Researcher: The target is an HTH LytTR-type domain-containing protein from Spirosomataceae.

Target sequence: MDLLTLTARIQLPSSEVVYCESSRNYTFIHLRCGKRILLSKTLGCIALGLPKGSFIRLSRSHIVNLNYLNSIVERDENYYARIAGGTRLPISRRRLKYVTSQC

Starting minibinder: HINFKKMSKEEVKEVFKFMKKNAKEIFELVKKDPEVKKILAKLLIHILGGYEEESMEDSLDDGISPKGFEEFLKVALEQWEKENQ

All structures and binding effects here are computed rather than measured.

The first round is K74M. The binder's Lys74, in helix 4, rests against the target's Arg24. How do you rate the replacement?

Modeller: Beneficial, the predictions say. Met74 still lies against Arg24, probably keeping the packing without the repulsion between two positive charges. K74M enters the working design.

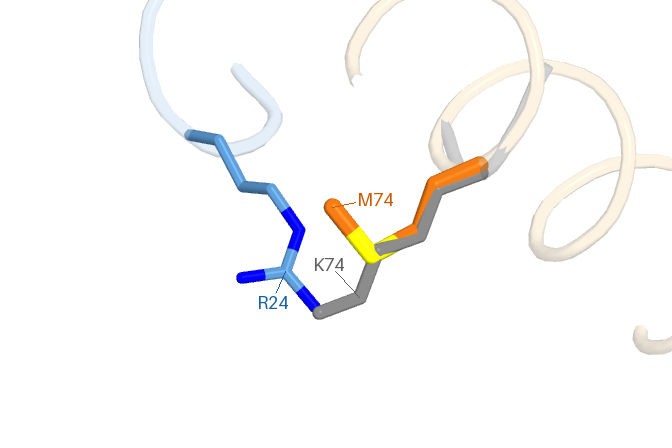
K74M beside target Arg24, with the old side chain gray, the new one orange and target residues blue. Here and below, any dashes link polar atoms that lie close in one sampled model; the text counts only contacts that most of the models share.

Researcher: Val75, next along, packs against the target's Arg24, Tyr26, Phe28 and Leu38. Does V75A make a better binder?

Modeller: No, a far worse one by prediction. Ala75 only grazes target Ser23, Arg24 and Phe28. A lone methyl group seems too small to fill this largely hydrophobic patch.

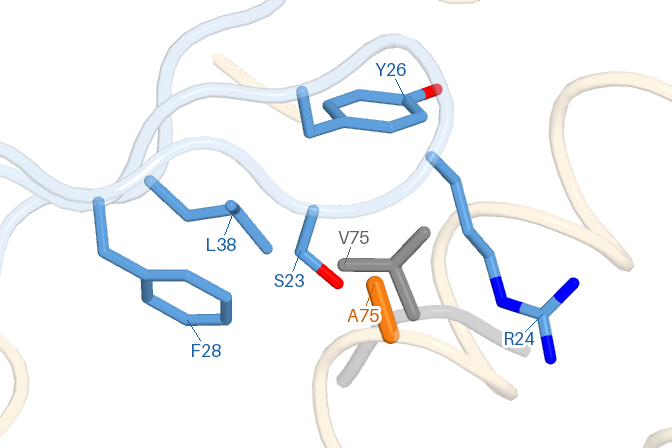
V75A with target Ser23, Arg24, Tyr26, Phe28 and Leu38.

Researcher: How does V75E, replacing that same well-packed valine, compare with the working design?

Modeller: It is expected to underperform badly, and no reliable bound arrangement emerges. Burying a carboxylate against aromatic rings and a leucine is probably costly, even with an arginine nearby.

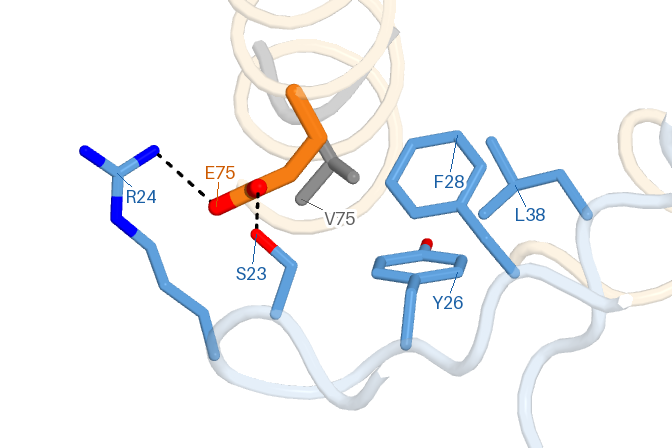
V75E with target Ser23, Arg24, Tyr26, Phe28 and Leu38.

Researcher: Gln79, also in helix 4, leans on the target's Phe28. How does Q79L alter the interaction?

Modeller: The modelled interaction is greatly diminished, with no dependable placement of the binder. Leucine might seem a natural partner for phenylalanine, so that contact doesn't explain the result. The site may need a polar tip.

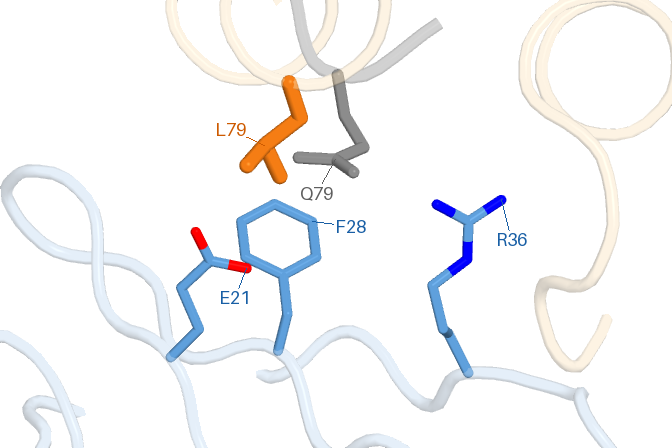
Q79L with target Glu21, Phe28 and Arg36.

Researcher: Glu83, late in helix 4, forms a salt bridge with the target's Arg36. Should E83R count as a gain in binding?

Modeller: No, it is predicted to lose a great deal. The binder docks differently, leaving Arg83 near another positive residue, target Lys52. Reversing the charge presumably turns attraction to Arg36 into repulsion.

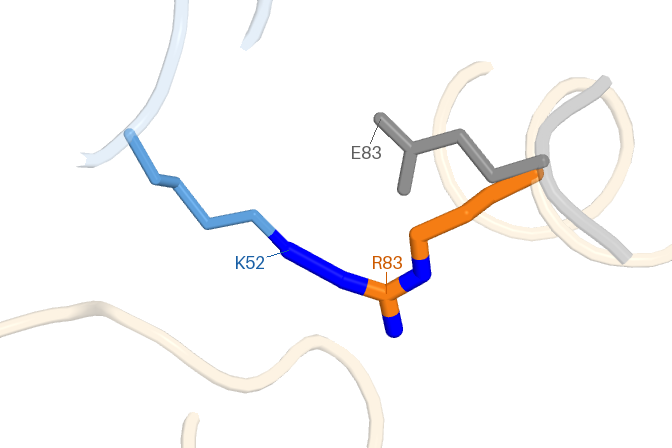
E83R with target Lys52, the two designs overlaid.

Researcher: Take G49A+E52P+V75T. The binder's loop residues Gly49 and Glu52 hydrogen-bond through their backbones to target Arg36, and Glu52 also touches Leu31 and Ile37. Val75 fills its hydrophobic patch. What is your rating?

Modeller: Harmful, according to the prediction. The binder relocates, with Ala49 hydrogen-bonding to target Lys52, Pro52 against Tyr98 and Thr75 against Leu48. Proline lacks a backbone NH and could disrupt the loop's pairing, but no single replacement can be blamed.

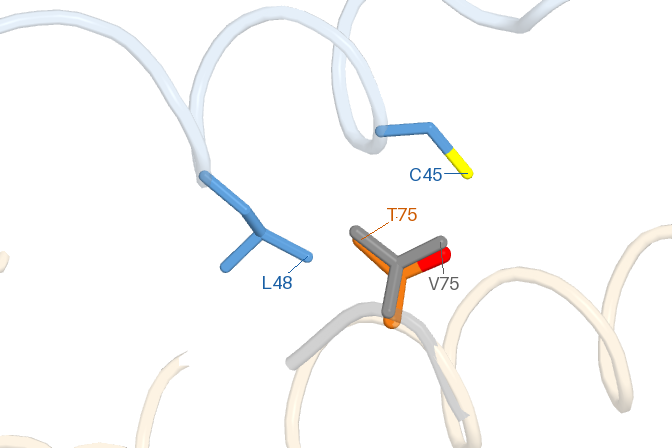
V75T with target Cys45 and Leu48, the two designs overlaid.

Researcher: In helix 4, Phe72 contacts the target's Tyr26 and Leu38, Val75 shares that patch, and Glu83 pairs with Arg36. Does F72V+V75M+E83D improve the binder?

Modeller: No, it is computed to be much worse, without a trustworthy docking position. Losing a ring, lengthening a snugly fitted side chain and shortening an acid could each contribute, and this round can't separate them.

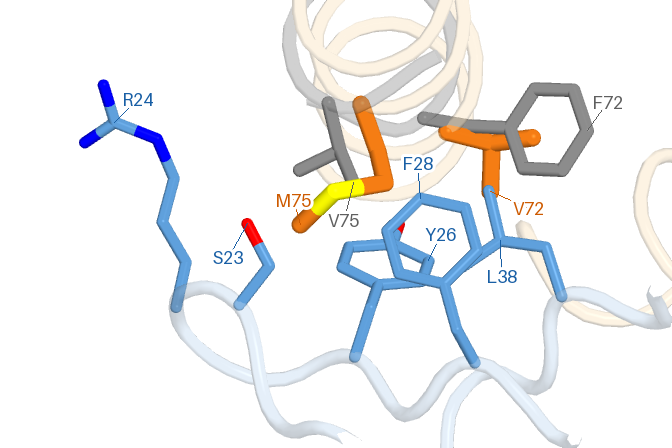
V75M and F72V overlaid on the earlier complex, with target Ser23, Arg24, Tyr26, Phe28 and Leu38.

Researcher: How does E83Y, at the glutamate that pairs with target Arg36, measure up to the working design?

Modeller: It probably falls far short, and the prediction finds no convincing complex. Tyrosine can stack on arginine but can't form a salt bridge. Together with E83R, this suggests the negative charge matters.

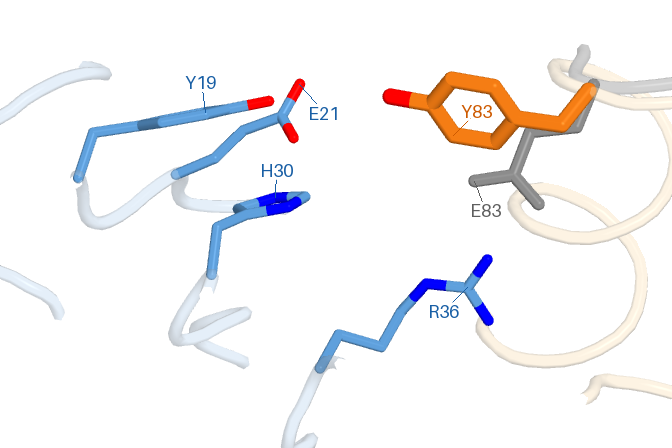
E83Y overlaid on the earlier complex, with target Tyr19, Glu21, His30 and Arg36.

Researcher: Asp62, in helix 3, just brushes the target's Ser40. What does D62G do to the interaction?

Modeller: It leaves the predicted interaction essentially unaltered. Gly62 brushes Ser40 too, so the side chain apparently contributes little here. The working design keeps Asp62.

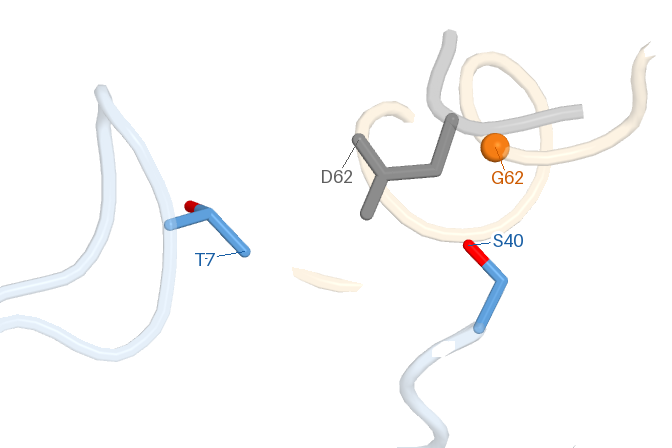
D62G with target Thr7 and Ser40.

Researcher: Ser55, in the same helix, sits against the target's Ile37. Is S55V a gain-of-binding variant?

Modeller: No, the computed loss is large. The binder adopts another orientation, with Val55 against target Arg57. A branched side chain may be too bulky for the close approach that serine allows.

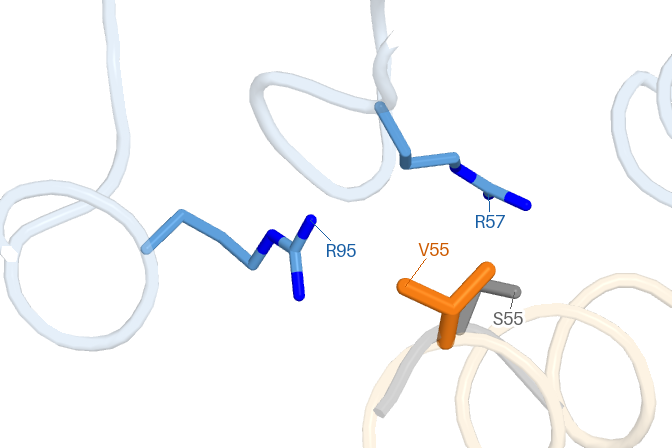
S55V with target Arg57 and Arg95, the two designs overlaid.

Researcher: The binder's loop residue Tyr51 lies against target Phe28 and Arg36. In helix 4, Glu71 touches Tyr26 and Gln79 touches Phe28. How would you rate Y51I+E71D+Q79K?

Modeller: Beneficial, by prediction. Ile51 packs against Arg36, and Asp71 forms a salt bridge with target Arg24. Lys79 keeps Phe28, pairs with target Glu21 and hydrogen-bonds to His30, though it lies against the like-charged Arg36. The binder's Ser55 also gains a hydrogen bond to the backbone of target Leu38. Better charge pairing may help, but the credit belongs to the set, and all three are carried forward.

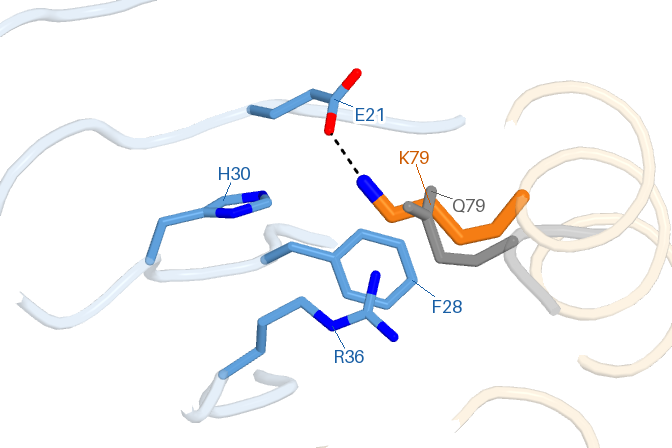
Q79K with target Glu21, Phe28, His30 and Arg36.

Researcher: Met74 rests on the target's Arg24. Does M74K, restoring the original lysine in this new setting, make a better binder?

Modeller: No, the modelled binder is far worse. Lys74 has no lasting target contact, the bridge from Asp71 to Arg24 disappears, and Lys79 loses contact with His30 and Arg36. This again suggests that Arg24 prefers an uncharged neighbour to a positive one.

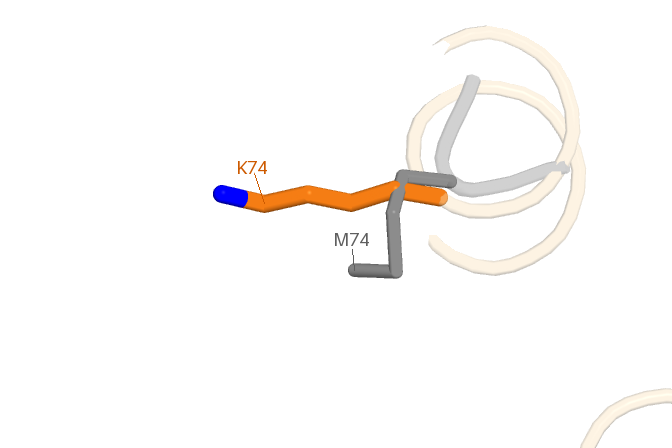
M74K with the two designs overlaid and no target residue near enough to draw.

Researcher: Ser59, in helix 3, touches the target's Leu38 and hydrogen-bonds to its backbone. How does S59V compare with the working design?

Modeller: It is predicted to outperform it. Val59 gives up the hydrogen bond but packs against target Tyr26, Leu38 and Leu39. That wider hydrophobic contact probably outweighs the losses, which include Asp71's salt bridge and Val75's contact with Phe28. S59V joins the working design.

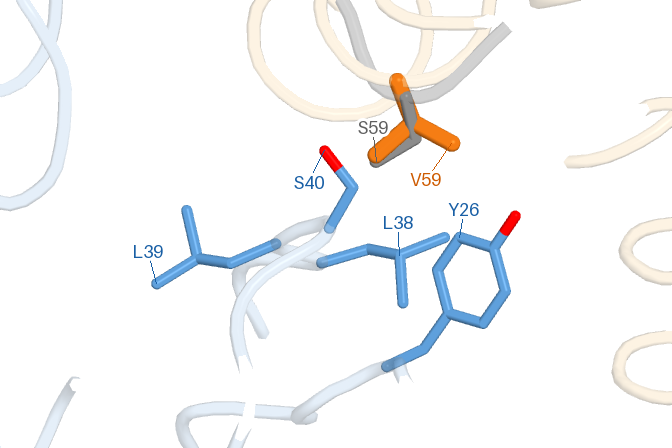
S59V with target Tyr26, Leu38, Leu39 and Ser40.

Researcher: Lys79 pairs with target Glu21 and touches Phe28, close to the positive Arg36. How does K79Q change the interaction?

Modeller: Hardly at all in the prediction. Gln79 hydrogen-bonds to Glu21 and still touches Phe28, so a long polar side chain seems sufficient. That also hints that Q79K wasn't the main source of the earlier joint gain. Lys79 stays.

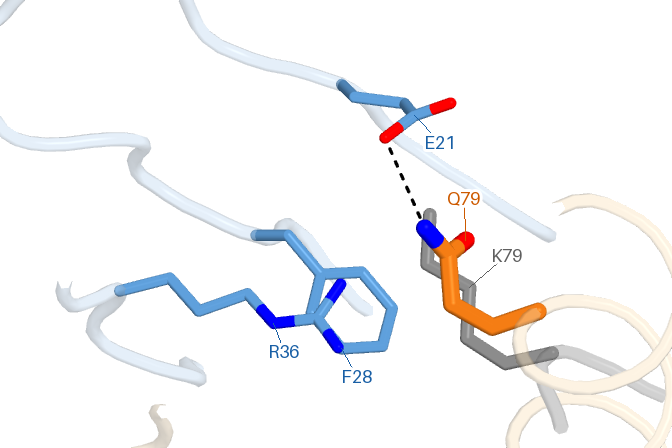
K79Q with target Glu21, Phe28 and Arg36.

Researcher: Glu14, in helix 1, makes no consistent contact with the target. Should E14K be considered a gain?

Modeller: No, the expected effect on binding is neutral. Lys14 doesn't engage the target either, which probably explains why reversing the charge matters so little. It isn't kept.

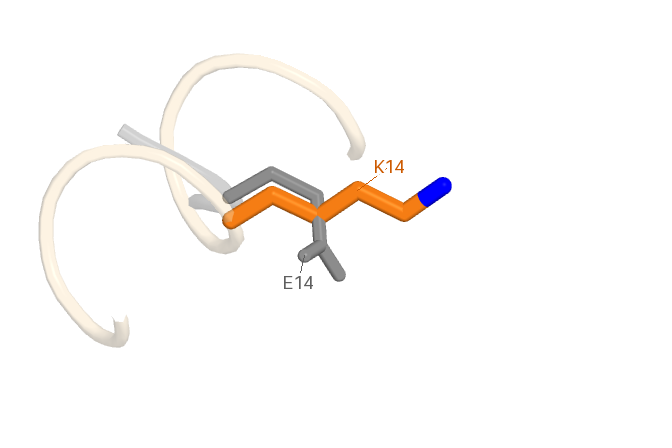
E14K, with no target residue near enough to draw.

Researcher: The backbone of Leu48, in helix 2, hydrogen-bonds to target Arg36. Met74 packs against target Arg24, and Glu78 forms a salt bridge with it. Your rating for L48E+M74H+E78R?

Modeller: Very harmful, the prediction suggests, with no credible bound position. Arg78 would put a positive charge where Arg24 had an acidic partner. That is a plausible cause, but the other two replacements may matter as well.

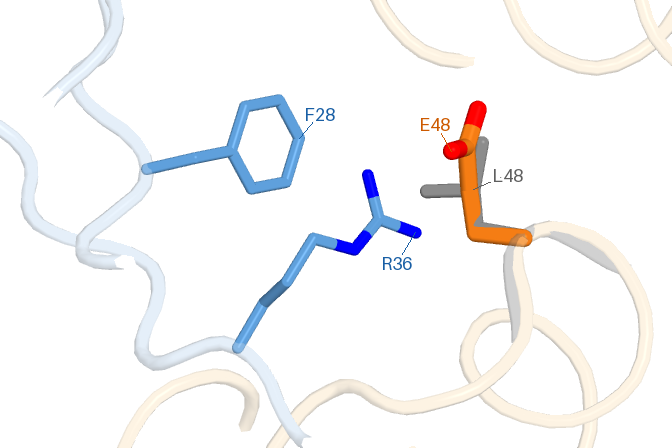
L48E with target Phe28 and Arg36.

Researcher: Gly68, in helix 4, makes only glancing contact with the target's Tyr26. Does G68W make the binder better?

Modeller: No, much worse by prediction. Trp68 hydrogen-bonds to Tyr26 and a few contacts appear elsewhere, while the binder's Lys82 loses a salt bridge to target Glu21. These changes don't readily explain so large a drop, though the bulky ring may disturb how the helix sits.

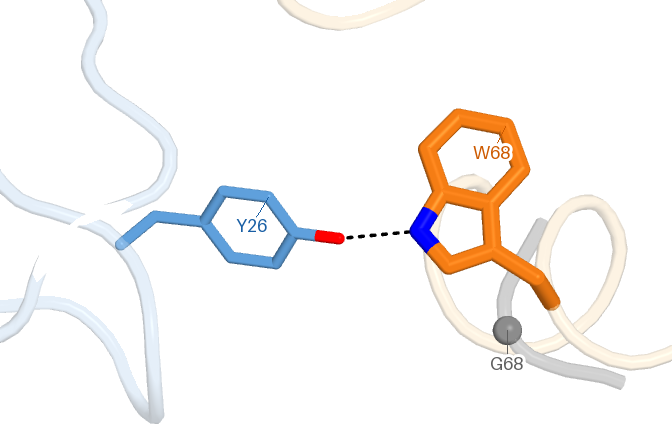
G68W with target Tyr26.

Researcher: Which design is best overall?

Modeller: The one carrying Y51I+S59V+E71D+K74M+Q79K. It is predicted to bind far better than the starting design, and its interface is modelled with confidence.

Final sequence: HINFKKMSKEEVKEVFKFMKKNAKEIFELVKKDPEVKKILAKLLIHILGGIEEESMEDVLDDGISPKGFEDFLMVALEKWEKENQ

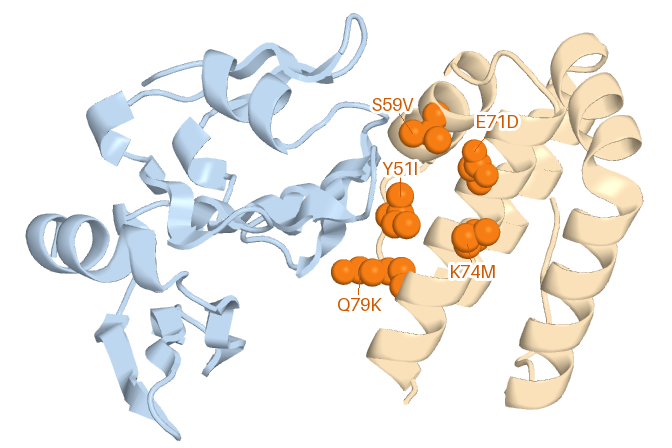
The whole final complex, with the target pale blue, the binder pale orange and side chains that differ from the start as orange spheres.

Researcher: What does this target want from a binder?

Modeller: The predictions favor hydrophobic cover for the target's Tyr26 and Leu38, supplied by the binder's Phe72 and valines at 59 and 75. They also favor a small residue at 55, where serine hydrogen-bonds to the backbone of Leu38, and a binder segment from 48 to 52 whose backbone bonds to target Arg36.

Around that core, acids meet the target's arginines: Asp58 with Arg9, Glu78 with Arg24 and Glu83 with Arg36, although only Glu83 is tested alone. Binder position 74 suits uncharged methionine, and 79 suits lysine or glutamine reaching toward target Glu21, which the binder's Lys82 also pairs with. Binder positions 14 and 62 tolerate the replacements tried.

The predictions argue against positive charge at binder positions 74 and 83, losing the acid at 83, shrinking or charging Val75, and placing valine at 55, leucine at 79 or tryptophan at 68.